Researcher: The target is an IrrE N-terminal-like domain-containing protein, possibly just one domain of it.

Its sequence is: MRHHNHLTQSQNINDSLDKIVNFFNEIGISWSFGNVNSSTFLPGIEVKHGALVIDRQKLKHPGDLLHEAGHIAVTTRLKRLKFCGDAKSIGHKGGEEMAAIAWSWAALNYIGLSPEVVFHQQGYKGASESLIDAFENQGGFGHPLLSYWLMCEPQGTLGGYPKMSRWLREN

The starting minibinder is: MKYSKYLKEKGISVPEWIKKQVKTNKYYRNISDEMLDDFIEVLAPEEKEELKKEVKKLRKELNK

The two are predicted to dock like this:
Amino acid sequence: MRHHNHLTQSQNINDSLDKIVNFFNEIGISWSFGNVNSSTFLPGIEVKHGALVIDRQKLKHPGDLLHEAGHIAVTTRLKRLKFCGDAKSIGHKGGEEMAAIAWSWAALNYIGLSPEVVFHQQGYKGASESLIDAFENQGGFGHPLLSYWLMCEPQGTLGGYPKMSRWLREN
Amino acid sequence: MKYSKYLKEKGISVPEWIKKQVKTNKYYRNISDEMLDDFIEVLAPEEKEELKKEVKKLRKELNK
């Protein structure tokens, strides 16, 4: 039973991980498998020079990759290559956090992942269910920043958020 | 299209739209002052100093 549950959990993580890295390949986010220090804020994930390093043995929540990818994505092209470690190190504040959350919502819809992959129970200080409700039922938040940075058309327009026209911020 | 341009094309004041979000959208109403200030700076850069003060006062009144 414990062995069976362990294999099922590993299979689910690998299925989501495969979909997420295929998405990264499609949109141009660099990533690699490697070893990540156990002290990273998100288990098994590190950012180096705007690329995600994924530790398959330490990764607990594949959807955390979409949150970190959201921070990479909303960083301007020139600053993105300087992005190492914590998003605070590249100057991200509450605005980029809102935008990264909105970006990850658009990404999970595009990929076809369940919202709980990104907004899991062990994340967002327990607010994950409230965040899912916000995007499913209340129109979400943060997406006006994505539109301002020309990454999507405004919500409510033809082809607007959560559809994206550009996954990576230019300027 | 920039969201501020979209609002202007619809005849919607960006500062007034932001205040409406604070009144009607629980996430804009309840996020940290830092997050909301950053949001304001992007969308309403010319009005940001007065709008931040107005929004902070408005949120305090709504969250008594």

Modeller: All structures and outcomes here are computed, with predicted complexes assessed at the interface, and none is measured.

Researcher: With the starting binder as the template, is the S4W design predicted to be a stronger binder?

Modeller: No, weaker. S4, in the binder's first helix, only grazes the target's Y148. With tryptophan there, the complex can't be modelled reliably, so perhaps this spot lacks room for a large ring.

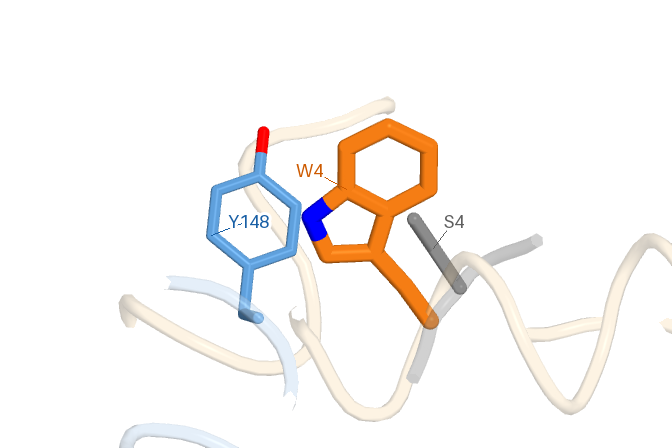
S4W laid onto the template's pose near target Y148, with the old side chain gray, the new one orange and target residues blue. Here and below, any dashes link polar atoms that lie close in one sampled model; the text follows the consensus of the predictions, so the two can differ.

Researcher: Does the Y3F design bind less well than the template in the predictions?

Modeller: No, it binds better, and becomes the template. Y3, in the first helix, lies against the target's P144, S147 and P154. Phenylalanine keeps the proline contacts but leaves S147. Elsewhere, contacts come and go: binder W17 reaches target P144 and binder L43 reaches target L145, while binder D38 loses its hydrogen bond to the backbone of target G95. A ring without a hydroxyl probably suits the nonpolar prolines better.

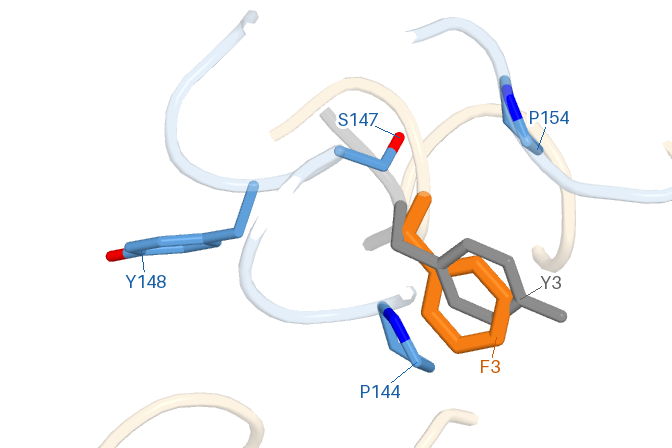
Y3F with target P144, S147, Y148 and P154.

Researcher: Is K2I expected to increase the binder's affinity?

Modeller: No, a decrease is expected. In the template, K2 sits in the N-terminal loop and rests against the target's L150. Isoleucine might seem a natural partner for leucine, but the design has no dependable placement on the target. Lysine's reach or charge may matter.

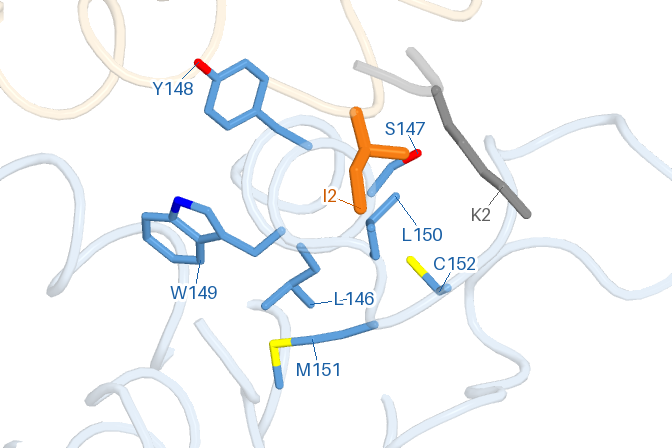
K2I laid onto the template's pose, with target residues L146 through C152.

Researcher: Does E46D give a stronger predicted binder?

Modeller: Yes, stronger, so the template now carries Y3F and E46D. Position 46 is in a binder loop, and neither glutamate nor the shorter aspartate touches the target consistently. Binder K2 picks up target Y148 and binder M35 picks up target E97. The effect may be indirect, through the loop's shape, but the contacts don't establish a cause.

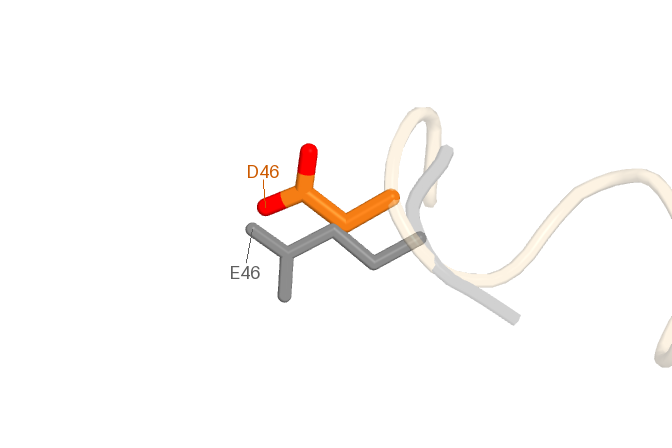
E46D, with no target residue close enough to be drawn.

Researcher: Is L43Y predicted to bind less well than the template?

Modeller: Yes, much less well. L43, in the binder's fourth helix, nestles against the target's P144, L145 and Y148. With tyrosine, the binding arrangement becomes uncertain. This largely nonpolar patch probably fits a compact aliphatic side chain better than a long aromatic one.

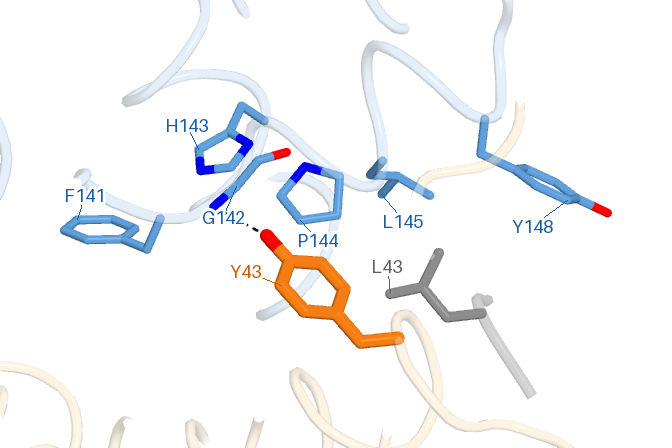
L43Y with target residues including P144, L145 and Y148.

Researcher: Should we expect S4R to raise affinity?

Modeller: No, we should expect it to fall. Serine's faint contact with target Y148 goes, and arginine finds no lasting partner. Binder K2 gains a salt bridge to target E153, but binder M1 loses its backbone hydrogen bonds to target S147 and E153, and its contact with P154. Together with S4W, this suggests that bulk here unsettles the binder's N-terminus.

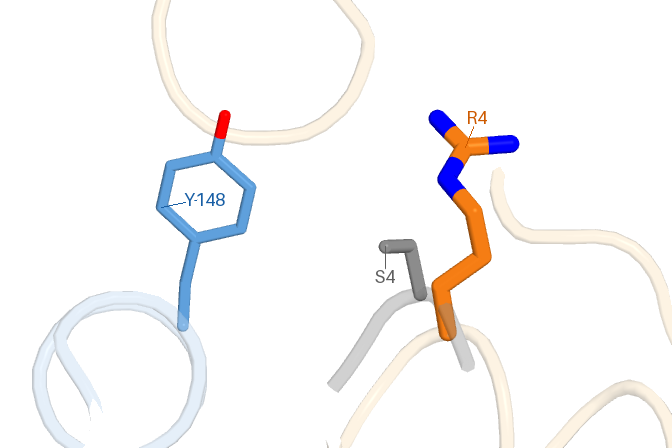
S4R near target Y148.

Researcher: Is the F3H design modelled as a stronger binder?

Modeller: No, far weaker. In this template, F3 leans on the target's P144, and the histidine design can't be positioned with confidence. Histidine is smaller and more polar. Since phenylalanine also outdoes tyrosine, the site seems to prefer a wholly nonpolar ring.

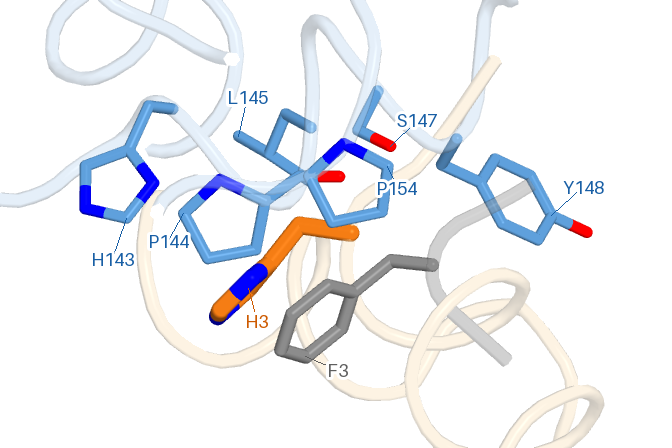
F3H laid onto the template's pose, with target residues including P144, S147, Y148 and P154.

Researcher: Does F39W weaken predicted binding?

Modeller: Yes, greatly. F39, in the fourth helix, sits among the target's M98, P144 and L145. Tryptophan leaves no trustworthy model of the complex. It is hydrophobic too, but its double ring may not fit the space that phenylalanine fills.

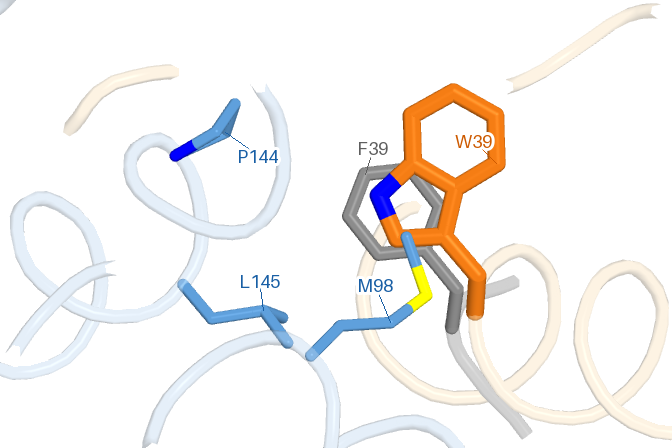
F39W with target M98, P144 and L145.

Researcher: And is F39I expected to increase affinity?

Modeller: No, a large decrease is expected, again without a reliable complex. Isoleucine is shorter and branches near the backbone, so it may fail to span the target's M98, P144 and L145. With both a larger and a smaller replacement faring poorly, shape appears to matter as well as hydrophobicity.

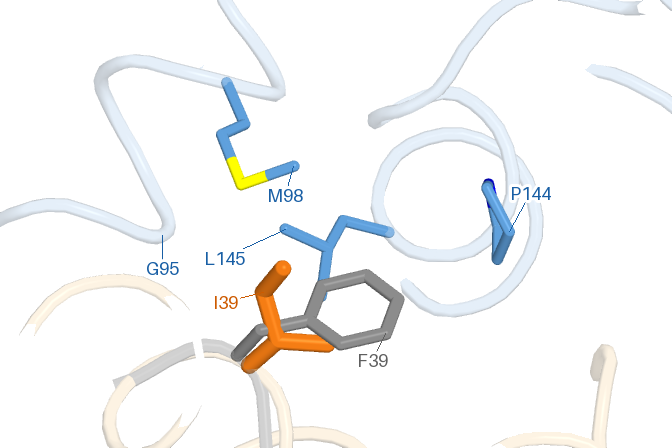
F39I with target G95, M98, P144 and L145.

Researcher: Does M1N come out as a stronger binder in the predictions?

Modeller: No, weaker. The binder's terminal M1 touches target P154 and hydrogen-bonds through its backbone to target S147 and E153. Asparagine keeps none of that and just brushes target Y148. New links form, including a salt bridge from binder K2 to target E153, but apparently don't compensate. Methionine's nonpolar side chain may help hold the backbone where it can bond.

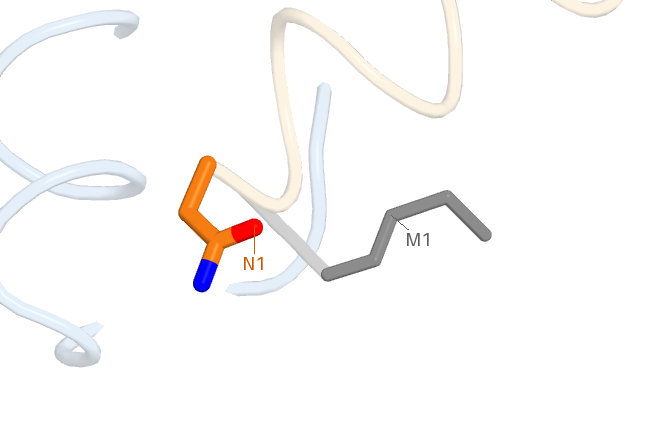
M1N with the template laid onto the new pose and no target residue close enough to be drawn.

Researcher: Is the V42A design predicted to bind less well?

Modeller: Yes, far less well. V42, in the fourth helix, meets the target's L145, Y148 and W149, whereas alanine only skims L145. Binder N25 and K26 gain hydrogen bonds around target Q138, but these don't seem to make up for the nonpolar packing lost with valine's methyl groups.

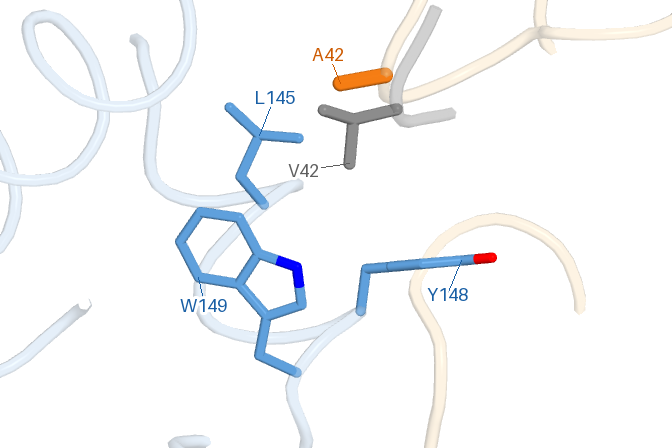
V42A with target L145, Y148 and W149.

Researcher: Would L43W be expected to improve affinity?

Modeller: No, a large drop is expected. Tryptophan keeps leucine's contacts with target P144 and L145 but loses Y148, so the bigger side chain reaches less of the patch. The drop comes despite a new salt bridge from binder K26 to target D133 and new hydrogen bonds to target Q138. As with tyrosine, an aromatic ring seems the wrong shape here.

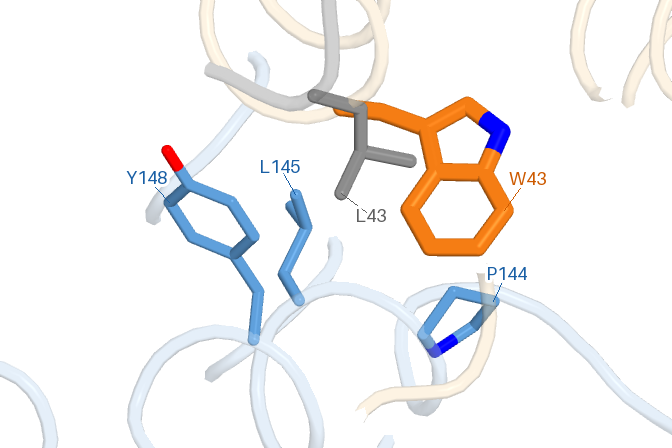
L43W with target P144, L145 and Y148.

Researcher: Is K2H a stronger binder than the template, as modelled?

Modeller: No, weaker. K2 now lies along both Y148 and L150 of the target, and histidine retains only Y148. Both replacements tried here are shorter than lysine and largely uncharged, so length and charge can't be separated as explanations.

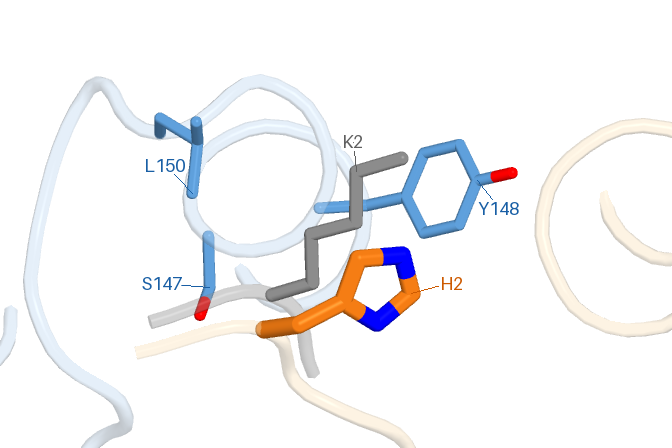
K2H with target S147, Y148 and L150.

Researcher: Does the I31L design bind less well in the predictions?

Modeller: Yes, much less well. I31, in the loop between the binder's third and fourth helices, touches target M98, and so does leucine. The differences lie nearby. Binder Y27 and Y28 both leave M98, and Y28 loses its hydrogen bond to the backbone of target G142. New contacts, from binder Y27 to target A134 and binder M35 to M98, don't appear to offset this. Isoleucine's branching may help position its neighbours.

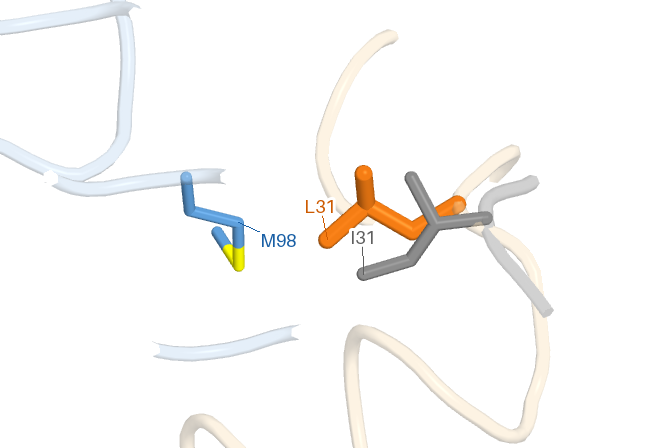
I31L beside target M98.

Researcher: Is an increase in affinity expected from Y28I?

Modeller: No, a decrease is. Y28, in the third helix, contacts the target's M98 and F141 and hydrogen-bonds to the backbone of G142. Isoleucine keeps only F141. Binder Y27 also loses target M98, and binder L43 loses target Y148. Tyrosine probably suits this spot because it offers both a ring for packing and a hydroxyl for bonding.

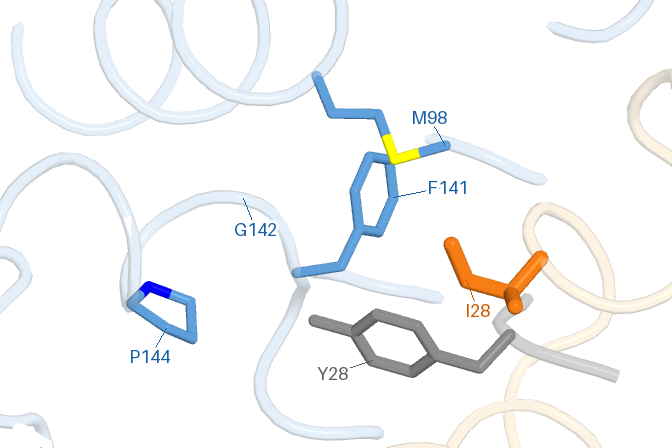
Y28I with target M98, F141, G142 and P144.

Researcher: Is Y27M predicted to make a stronger binder?

Modeller: Yes, far stronger, and it joins the template. Y27, in the third helix, touches the target's M98, L131 and F141. Methionine gives up M98, keeps L131 and F141, and adds S130 and A134. Its flexible nonpolar chain probably follows this helical surface better than a rigid ring. Binder N25 also gains hydrogen bonds to the backbone of target Q138 and G140, while binder M1 loses its bond to target S147. Those N25 bonds appear in the V42A design too, so they don't guarantee a gain.

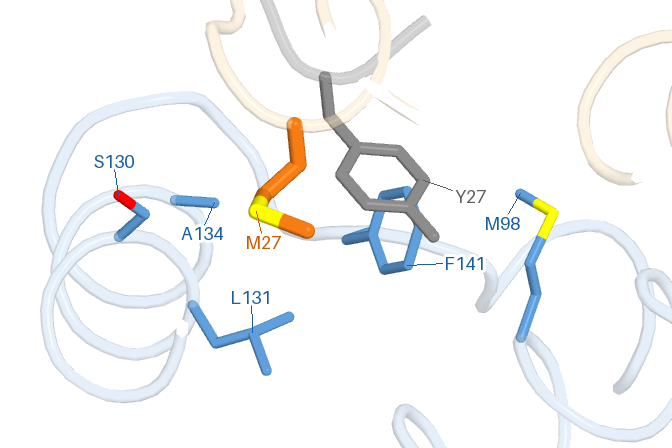
Y27M with target M98, S130, L131, A134 and F141.

Researcher: Does Y6F reduce predicted binding?

Modeller: No, it binds about as well, and the template keeps tyrosine. Y6, in the first helix, rests against the target's P154 and T157. Phenylalanine retains both and adds G156. The ring seems to do the work, with the hydroxyl mattering little.

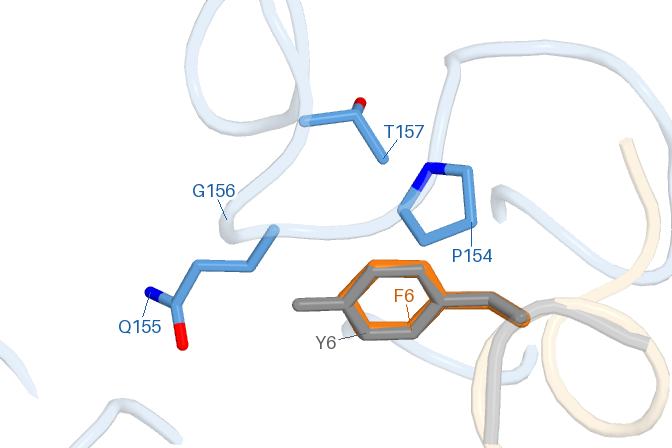
Y6F with target P154, Q155, G156 and T157.

Researcher: Which design is best overall?

Modeller: The one carrying Y3F, E46D and Y27M. It is predicted to bind far better than the starting design, with a confidently modelled interface.

Its sequence is: MKFSKYLKEKGISVPEWIKKQVKTNKMYRNISDEMLDDFIEVLAPDEKEELKKEVKKLRKELNK

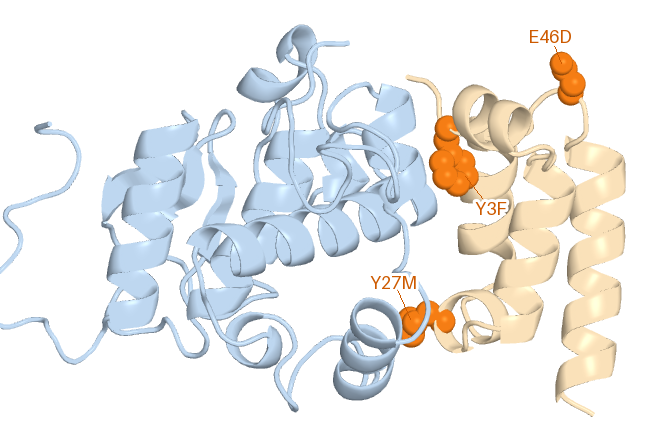
The whole final complex, with the target pale blue, the binder pale orange and side chains that differ from the start as orange spheres.

Researcher: What does this target want from a binder?

Modeller: The predictions favor closely fitted nonpolar side chains across the target's M98, P144, L145 and Y148. On the binder, that means phenylalanine at 39, valine at 42, leucine at 43 and isoleucine at 31. They favor flexible methionine at 27 against target L131, A134 and F141, and tyrosine at 28, where it can hydrogen-bond to the backbone of target G142.

Near the binder's N-terminus, they favor phenylalanine at 3 against target P144 and either tyrosine or phenylalanine at 6 against target P154, while keeping M1, K2 and the small S4. Aspartate is preferred to glutamate at binder position 46, for reasons that remain unclear.

The changes to avoid are bulk at 4, a polar ring at 3, aromatics at 43, a larger or smaller residue at 39, trimming 42 to alanine, and even the modest swap to leucine at 31. In these models, extra salt bridges or hydrogen bonds elsewhere don't rescue a design that loses its central packing.